# A nanobody against a Rhizobium phage tail assembly protein

A phenylalanine stands out on a helix of this Rhizobium phage tail assembly protein, in a patch of greasy side chains ringed by charged and polar ones. What should a nanobody offer such a surface? None of these binders has been made or assayed, so every structure and every effect on binding is a prediction.

Target: MTEVVRLTLSKPVTHNEIAYSDLTFREATVGDFMAGDQFKGEISQNVAVLSAISDVPIPAFKKICAADYRRILDATKDILGNA

Starting nanobody: QVQLQESGGGLVQAGGSLRLSCAASGSIYSLLVGGWYRQAPGKEREFVAGIIKKGGTKYADSVKGRFTISRDNAKNTVYLQMNSLKPEDTAVYYCAVWVLEPVPGNPNRLRMKFYWGQGTQVTVSS

The two are predicted to dock like this:
């Protein structure tokens, strides 16, 4: 069974009339990290990686509040390839 | 802050071998991904190989079967074993890492950050 992390946003976000509240993050591959390499800036690079492993589009991910973003990083640290 | 120390480049005859090393030092919670890119004169920087902590790898098609990426998690070091080298492998090779590190000034928080090495020259003569 592939390890996943599920996280419910404290403040759901909406993009293109799709609401994002319950997110699922899968284990990251090298290819997922490569999605972030082409962006400039720490936040853009991080959002690109997390977007790739969650199927949450980057514009929606950018609307996630800072507190939820920190919760996502803490919850996903083990599946970002560092186990 | 994280610093990358690359080593192992140099001049080698076609068919020969080199082993590149990239040691990450500094305040590191975890080295998430280590990898190598290369840039030949007049060309764009291109991906060569990458490895995640659990050992999953990815290689550019041009190096599959000849190059092997590995890592030593205790030393936060990534290695690239380059065998059967060809003149077209001549390039500057850049270590690249994604790390999970403490936020400066707030060590109870972690951030994910990407770092480039300064590059090491690999020259393969015919």
């Amino acid at each position: 069974m592939t390890e996943v992390v599920r996280l419910t946003l404290s403040k759901p976000v909406t993009h293109n009339e799709i609401a994002y509240s319950d997110l699922t993050f899968r284990e990251a591959t090298v290819g997922d990290f490569m999605a972030g390499d082409q962006f400039k800036g720490e936040i853009s690079q991080n959002v690109a990686v997390l977007s790739a492993i969650s199927d949450v589009p980057i514009p929606a991910f950018k609307k996630i509040c800072a507190a939820d973003y920190r919760r996502i990083l803490d919850a996903t640290k083990d599946i970002l390839g560092n186990a | 802050q994280v610093q990358l120390q690359e080593s192992g480049g140099g001049l080698v005859q076609a068919g020969g071998s080199l082993r590149l090393s990239c040691a990450a030092s500094g305040s590191i919670y975890s080295l998430l991904v280590g990898g190598w890119y290369r840039q030949a004169p007049g060309k764009e920087r291109e991906f060569v190989a990458g490895i995640i902590k659990k050992g999953g790898t990815k290689y550019a098609d041009s190096v599959k079967g000849r190059f092997t990426i590995s890592r030593d998690n205790a030393k936060n070091t990534v290695y690239l074993q380059m065998n059967s080298l060809k003149p077209e492998d001549t390039a500057v090779y850049y270590c690249a890492v994604w790390v999970l590190e403490p936020v400066p000034g707030n060590p109870n928080r972690l951030r994910m950050k990407f770092y480039w090495g300064q590059g090491t020259q690999v020259t393969v003569s015919s």

Numbering runs sequentially along each chain, without an antibody scheme. Every swap is in the binder, and each mutant is built on and compared with the current lead, initially the starting nanobody.

## Ser30→Asp and Arg111→Leu

Ser30 in CDR1 grazes the target's Asn82, and Arg111 in CDR3 forms a salt bridge with its Glu42. What happens when both change?

Result: The mutant ranks about the same and is set aside. Asp30 has no lasting contact and Leu111 only brushes Glu42, so the bridge seems dispensable.

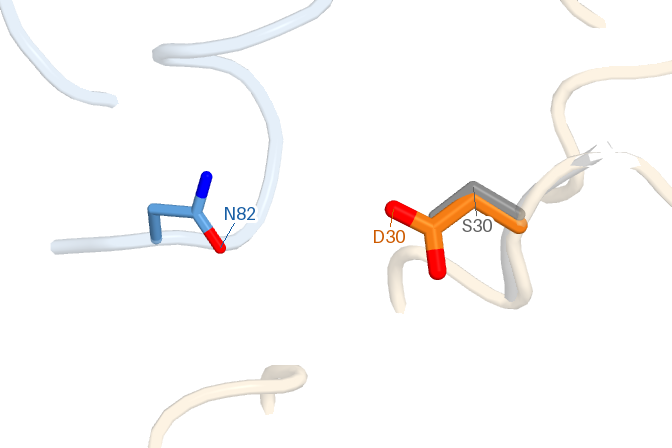
Ser30→Asp near the target's Asn82, with the old side chain gray, the new one orange and target residues blue. Here and below, any dashes link polar atoms that lie close in one sampled model; the text goes by what most predictions agree on, which may be fewer bonds.

## Tyr29→Asp and Gly50→Trp

Tyr29 skims the target's Lys77 and Asn82, while Gly50 in CDR2 skims its Val30. How do an acid and a large ring fare here?

Result: Computed binding goes down, and no reliable binding arrangement emerges. Tryptophan may be too bulky, but either swap could be responsible.

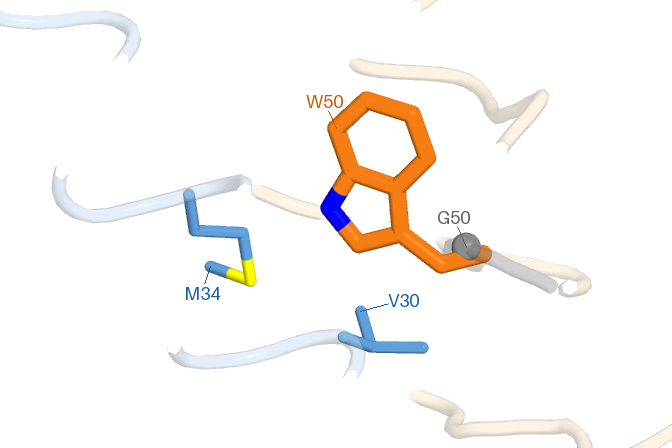
Gly50→Trp with the target's Val30 and Met34.

## Lys58→Glu

Lys58 in CDR2 rests against the target's Val30 and Met34. What does reversing its charge do?

Result: This is a poorer predicted binder, with an uncertain pose. Lysine's long hydrocarbon stem may suit these greasy neighbors better than a carboxylate does.

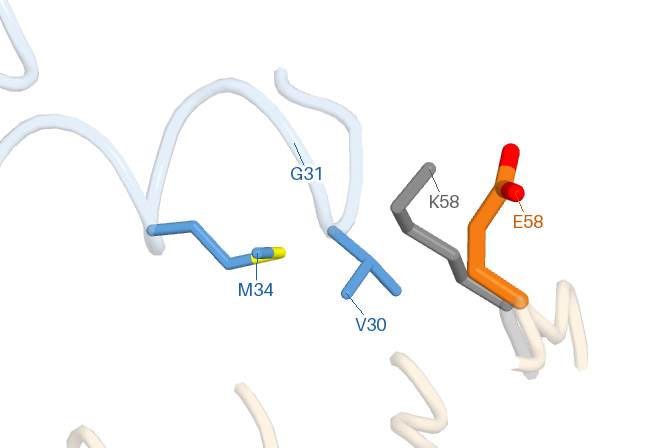
Lys58→Glu with the target's Val30, Gly31 and Met34.

## Arg111→Leu

How much is Arg111's salt bridge to the target's Glu42 worth by itself?

Result: Predicted affinity holds steady, and the lead stays. Leucine hardly reaches Glu42, while the binder's Leu110 picks up the target's Lys77. Exposed salt bridges often add little, since water competes for both charges.

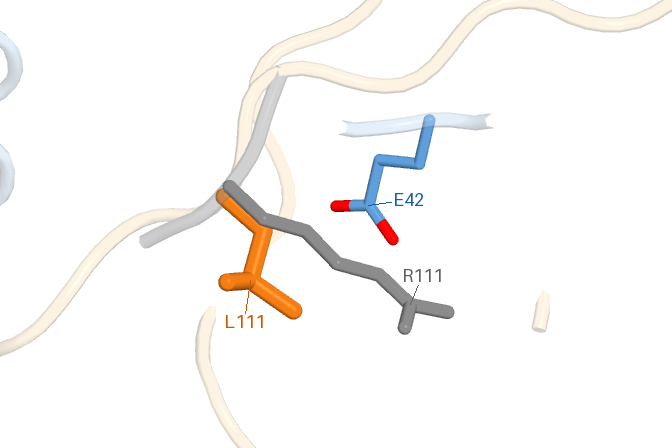
Arg111→Leu beside the target's Glu42.

## Glu101→Gln

Glu101 in CDR3 has no regular partner on the target. Does its charge matter?

Result: The ranking is essentially unchanged, and the swap is dropped. Glutamine also stays clear of the target, probably explaining the indifference.

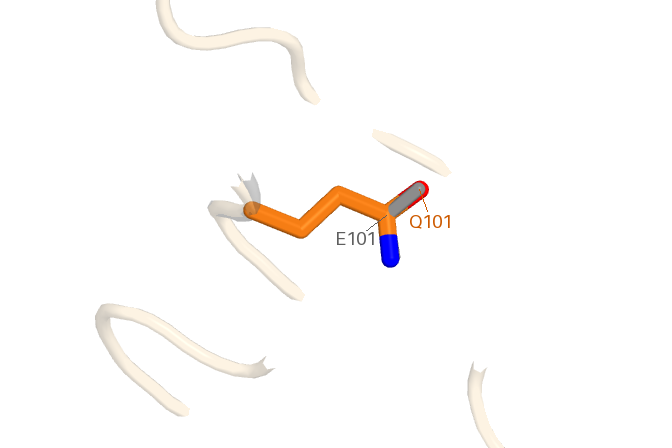
Glu101→Gln, with no target residue close enough to draw.

## Arg109→Leu and Met112→Phe

In CDR3, Arg109 lies against the target's like-charged Arg70. Met112 touches the target's Asn46 and Val49, and its backbone hydrogen-bonds to Asn46. What do two hydrophobic replacements bring?

Result: Computed binding stays level, so neither is kept. Phe112 preserves those contacts and adds the target's Leu50, Leu73 and Leu80, while Leu109 only grazes Arg70 and Asp74. The swaps might offset each other.

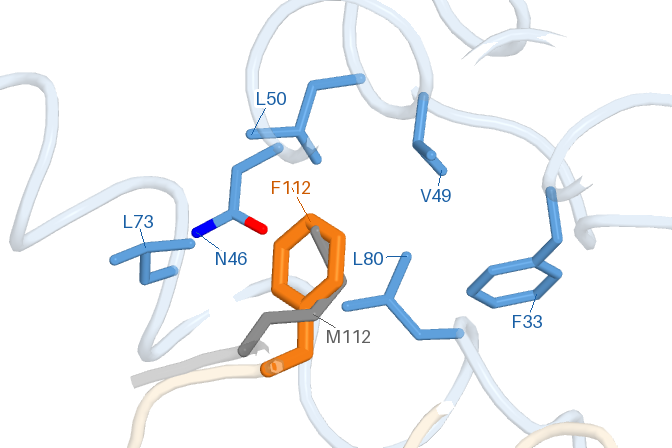
Met112→Phe among the target's Phe33, Asn46, Val49, Leu50, Leu73 and Leu80.

## Val33→Tyr

The binder's Val33, in CDR1, touches the target's prominent phenylalanine, Phe33. Is there room for a ring?

Result: The swap is predicted to boost binding, and this mutant becomes the current lead. Tyr33 spans the target's Phe33 and Met34, and the binder's Ile52 now meets Phe33 too. Although some other contacts fade, the ring probably covers this hydrophobic patch more fully.

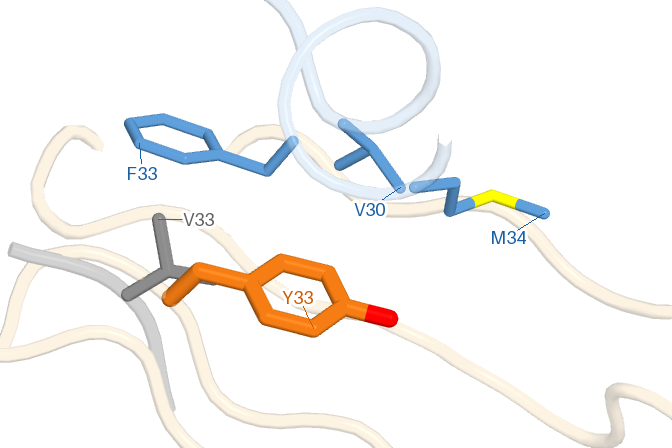
Val33→Tyr with the target's Val30, Phe33 and Met34.

## Tyr29→Phe and Arg109→Lys

Tyr29 now has no persistent target contact, and Arg109 still meets the target's Arg70. Do two conservative swaps register?

Result: The mutant ranks worse. Neither new side chain engages the target, and the blame cannot be divided between them.

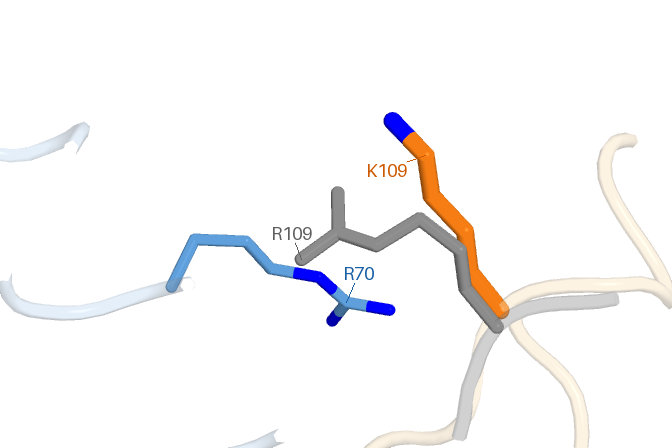
Arg109→Lys near the target's Arg70.

## Arg109→Leu

Arg109 sits against the target's Arg70, positive beside positive. What if leucine alone replaces it?

Result: Predicted affinity decreases. Leu109 finds no partner, and the binder's Tyr33 loses the target's Met34. Removing a like charge is apparently not enough.

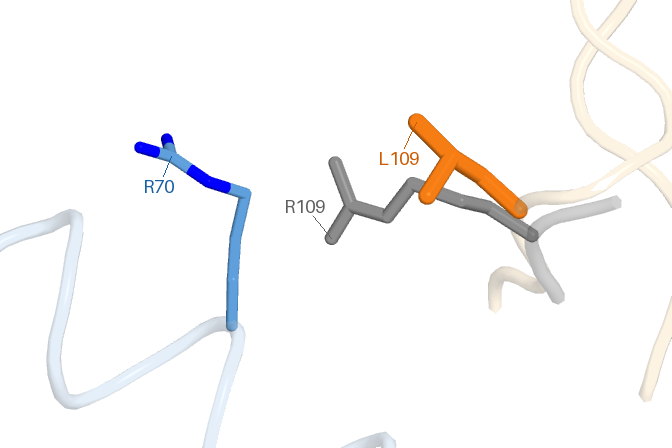
Arg109→Leu near the target's Arg70.

## Gly56→Ile

Gly56 in CDR2 lies just within reach of the target's Val30. What does a branched side chain do there?

Result: Computed binding hardly moves, and glycine stays. Isoleucine also merely skims Val30, so its bulk seems to go unused.

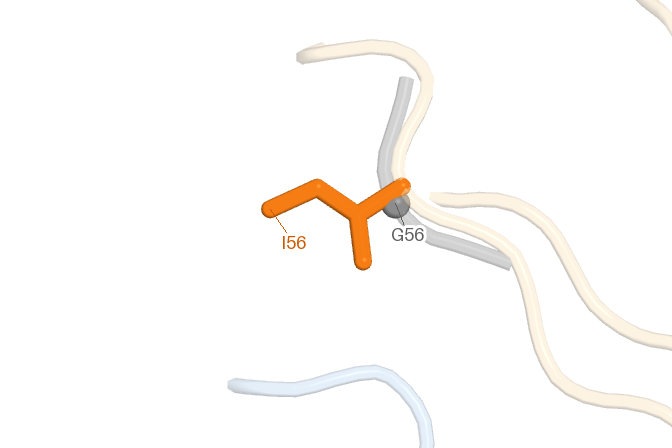
Gly56→Ile, with no target residue drawn.

## Leu100→Phe and Leu110→Phe

In CDR3, Leu100 leans on the target's Lys77, which Leu110 only brushes. How do two aromatic rings compare?

Result: Predicted affinity increases, and this mutant takes over as the current lead. Phe100 reaches the target's Lys77, Leu80 and Asn82. Phe110 lies against its Leu73 and Lys77 and makes a backbone hydrogen bond to Arg70. Broader nonpolar contact plausibly outweighs lost hydrogen bonds to the target's Gly81, though neither ring can be credited alone.

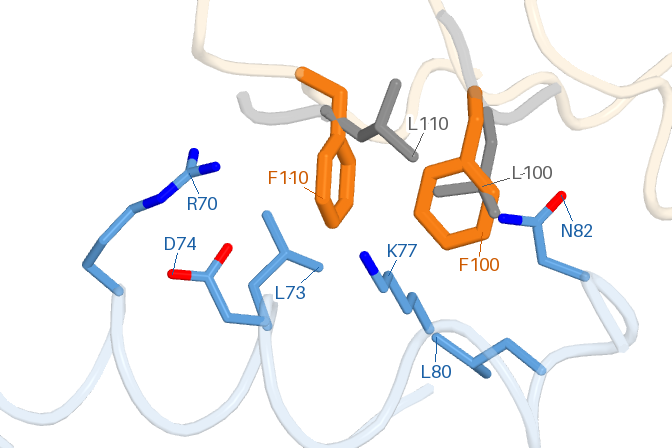
Leu100→Phe and Leu110→Phe with the target's Arg70, Leu73, Asp74, Lys77, Leu80 and Asn82.

## Met112→Leu

Met112 now touches the target's Asn46, Val49 and Leu80. Can leucine, similar in size, stand in?

Result: Computed binding goes down sharply. Leu112 keeps Asn46 and the backbone hydrogen bond but loses Val49 and Leu80, and the binder's Phe110 loses its bond to the target's Arg70. Reach probably matters, since the longer phenylalanine also contacted Val49 and Leu80.

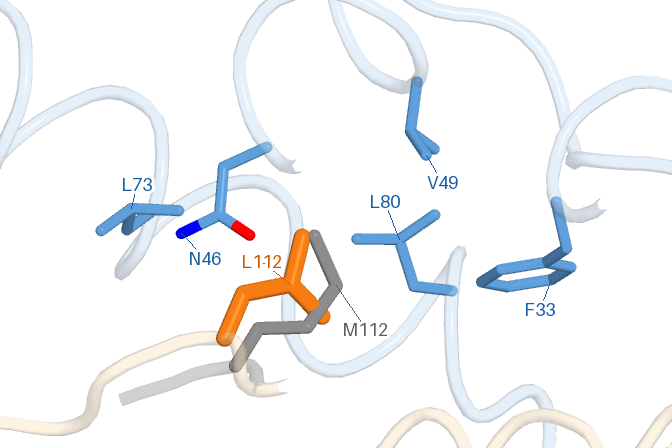
Met112→Leu among the target's Phe33, Asn46, Val49, Leu73 and Leu80.

## Lys58→Val and Arg109→Trp

Lys58 contacts the target's Val30, and Arg109 its Arg70. What follows when both positive charges go?

Result: The mutant is a far poorer predicted binder. Both replacements keep those partners, but Phe110's backbone bond to the target's Arg70 disappears. The contacts do not fully explain so large a drop.

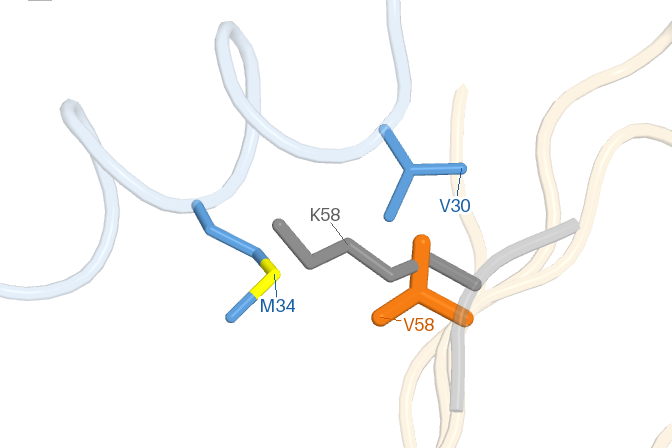
Lys58→Val with the target's Val30 and Met34.

## Arg109→Lys

Arg109 still presses against the target's Arg70. How does lysine fare alone, now with Phe100 and Phe110 present?

Result: It ranks better and becomes the current lead. Lys109 stays off the target, perhaps easing repulsion while keeping the loop's charge. That reading is tentative: the same swap ranked worse alongside Tyr29→Phe in an earlier lead, so either that partner or the background matters.

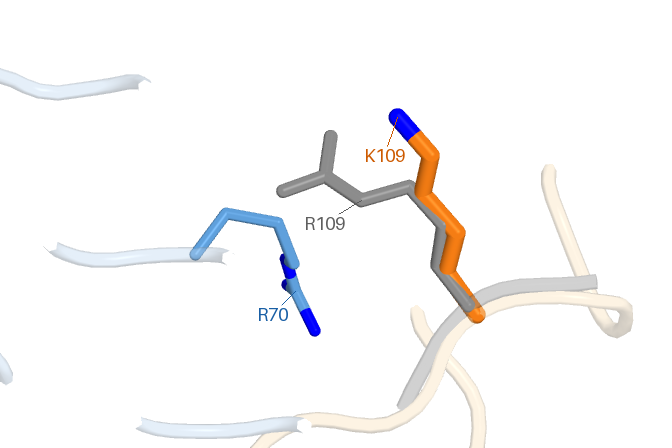
Arg109→Lys and the target's Arg70.

## Lys58→Leu and Phe100→Leu

Lys58 touches the target's Val30, while Phe100 covers its Lys77, Leu80 and Asn82. Will leucine serve at both?

Result: The pair is predicted to diminish binding. Leu58 keeps Val30, but Leu100 retains only a glancing contact with Lys77. The missing ring is a plausible cause, though losing the lysine may also contribute.

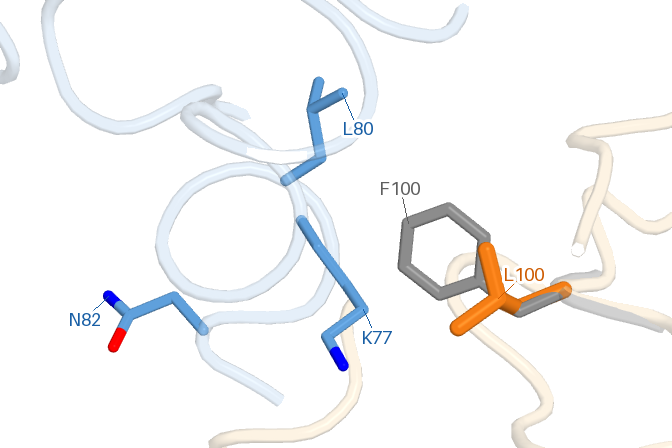
Phe100→Leu with the target's Lys77, Leu80 and Asn82.

## Asn108→Ser

Asn108 in CDR3 makes no consistent target contact. Does a smaller polar residue change anything?

Result: Predicted affinity is about the same, and asparagine remains. Serine likewise sits outside the interface.

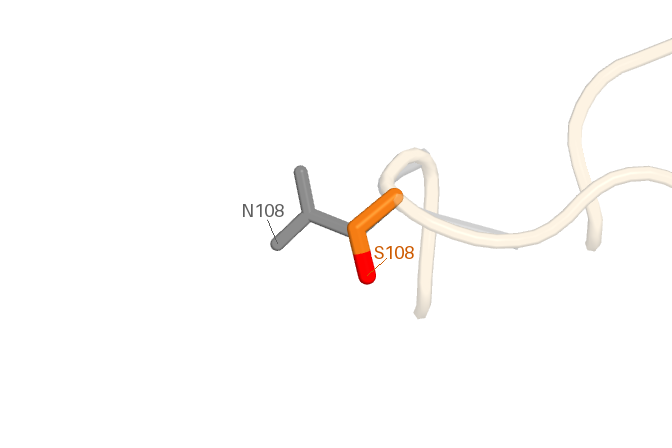
Asn108→Ser, with no target residue near enough to show.

## Tyr33→Arg and Ile52→Ala

The binder's Tyr33 covers the target's Phe33 and Met34, and Ile52 in CDR2 meets its Thr29, Val30 and Phe33. What comes of a charge at one and a small side chain at the other?

Result: The mutant ranks far worse. Neither new residue holds onto the target, the pose shifts, and the binder's Trp98 and Phe110 lose hydrogen bonds. Together, the swaps probably strip away a hydrophobic anchor.

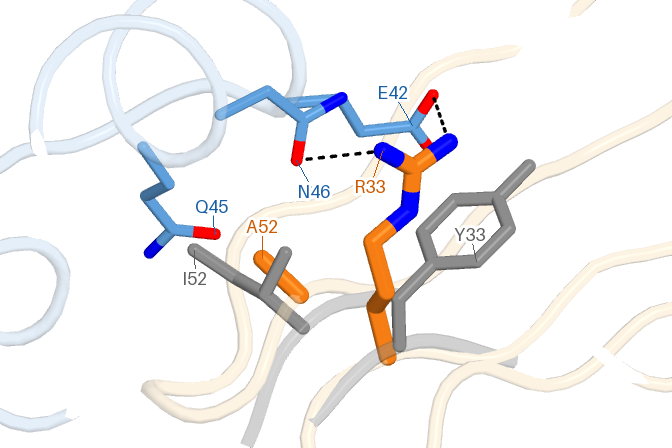
Tyr33→Arg and Ile52→Ala, with the old binder laid onto the new pose, and the target's Glu42, Gln45 and Asn46.

## The best design

The overall best carries Val33→Tyr, Leu100→Phe, Leu110→Phe and Arg109→Lys. It ranks far better than the start, and its interface is predicted with confidence.

Final nanobody: QVQLQESGGGLVQAGGSLRLSCAASGSIYSLLYGGWYRQAPGKEREFVAGIIKKGGTKYADSVKGRFTISRDNAKNTVYLQMNSLKPEDTAVYYCAVWVFEPVPGNPNKFRMKFYWGQGTQVTVSS

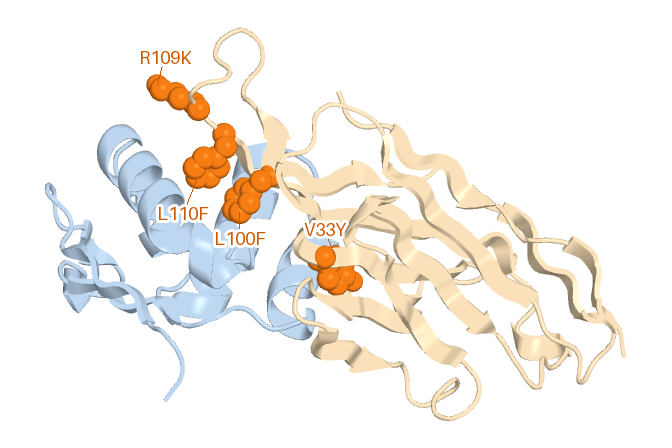
The final complex, with the target pale blue, the binder pale orange and side chains that differ from the start as orange spheres.

## What this target wants

The predictions favor broad hydrophobic cover of the target's Val30, Phe33 and Met34, supplied by an aromatic Tyr33 with Leu32, Phe47 and Ile52. The binder's Trp98 also meets Phe33, while its Tyr37 and Phe114 meet the target's Asp37, although these three were never varied.

Along the target's Leu73, Lys77 and Leu80, the predictions favor phenylalanines at binder positions 100 and 110 together. Position 112 appears to need a hydrophobic side chain long enough to reach the target's Val49, such as methionine. Lysine is favored at 58 and, in this background, at 109.

They argue against leucine at 112, an acid at 58, Tyr29→Asp with Gly50→Trp, and Tyr33→Arg with Ile52→Ala. The swaps tried at binder positions 56, 101, 108 and 111 make little predicted difference, even when a salt bridge is lost.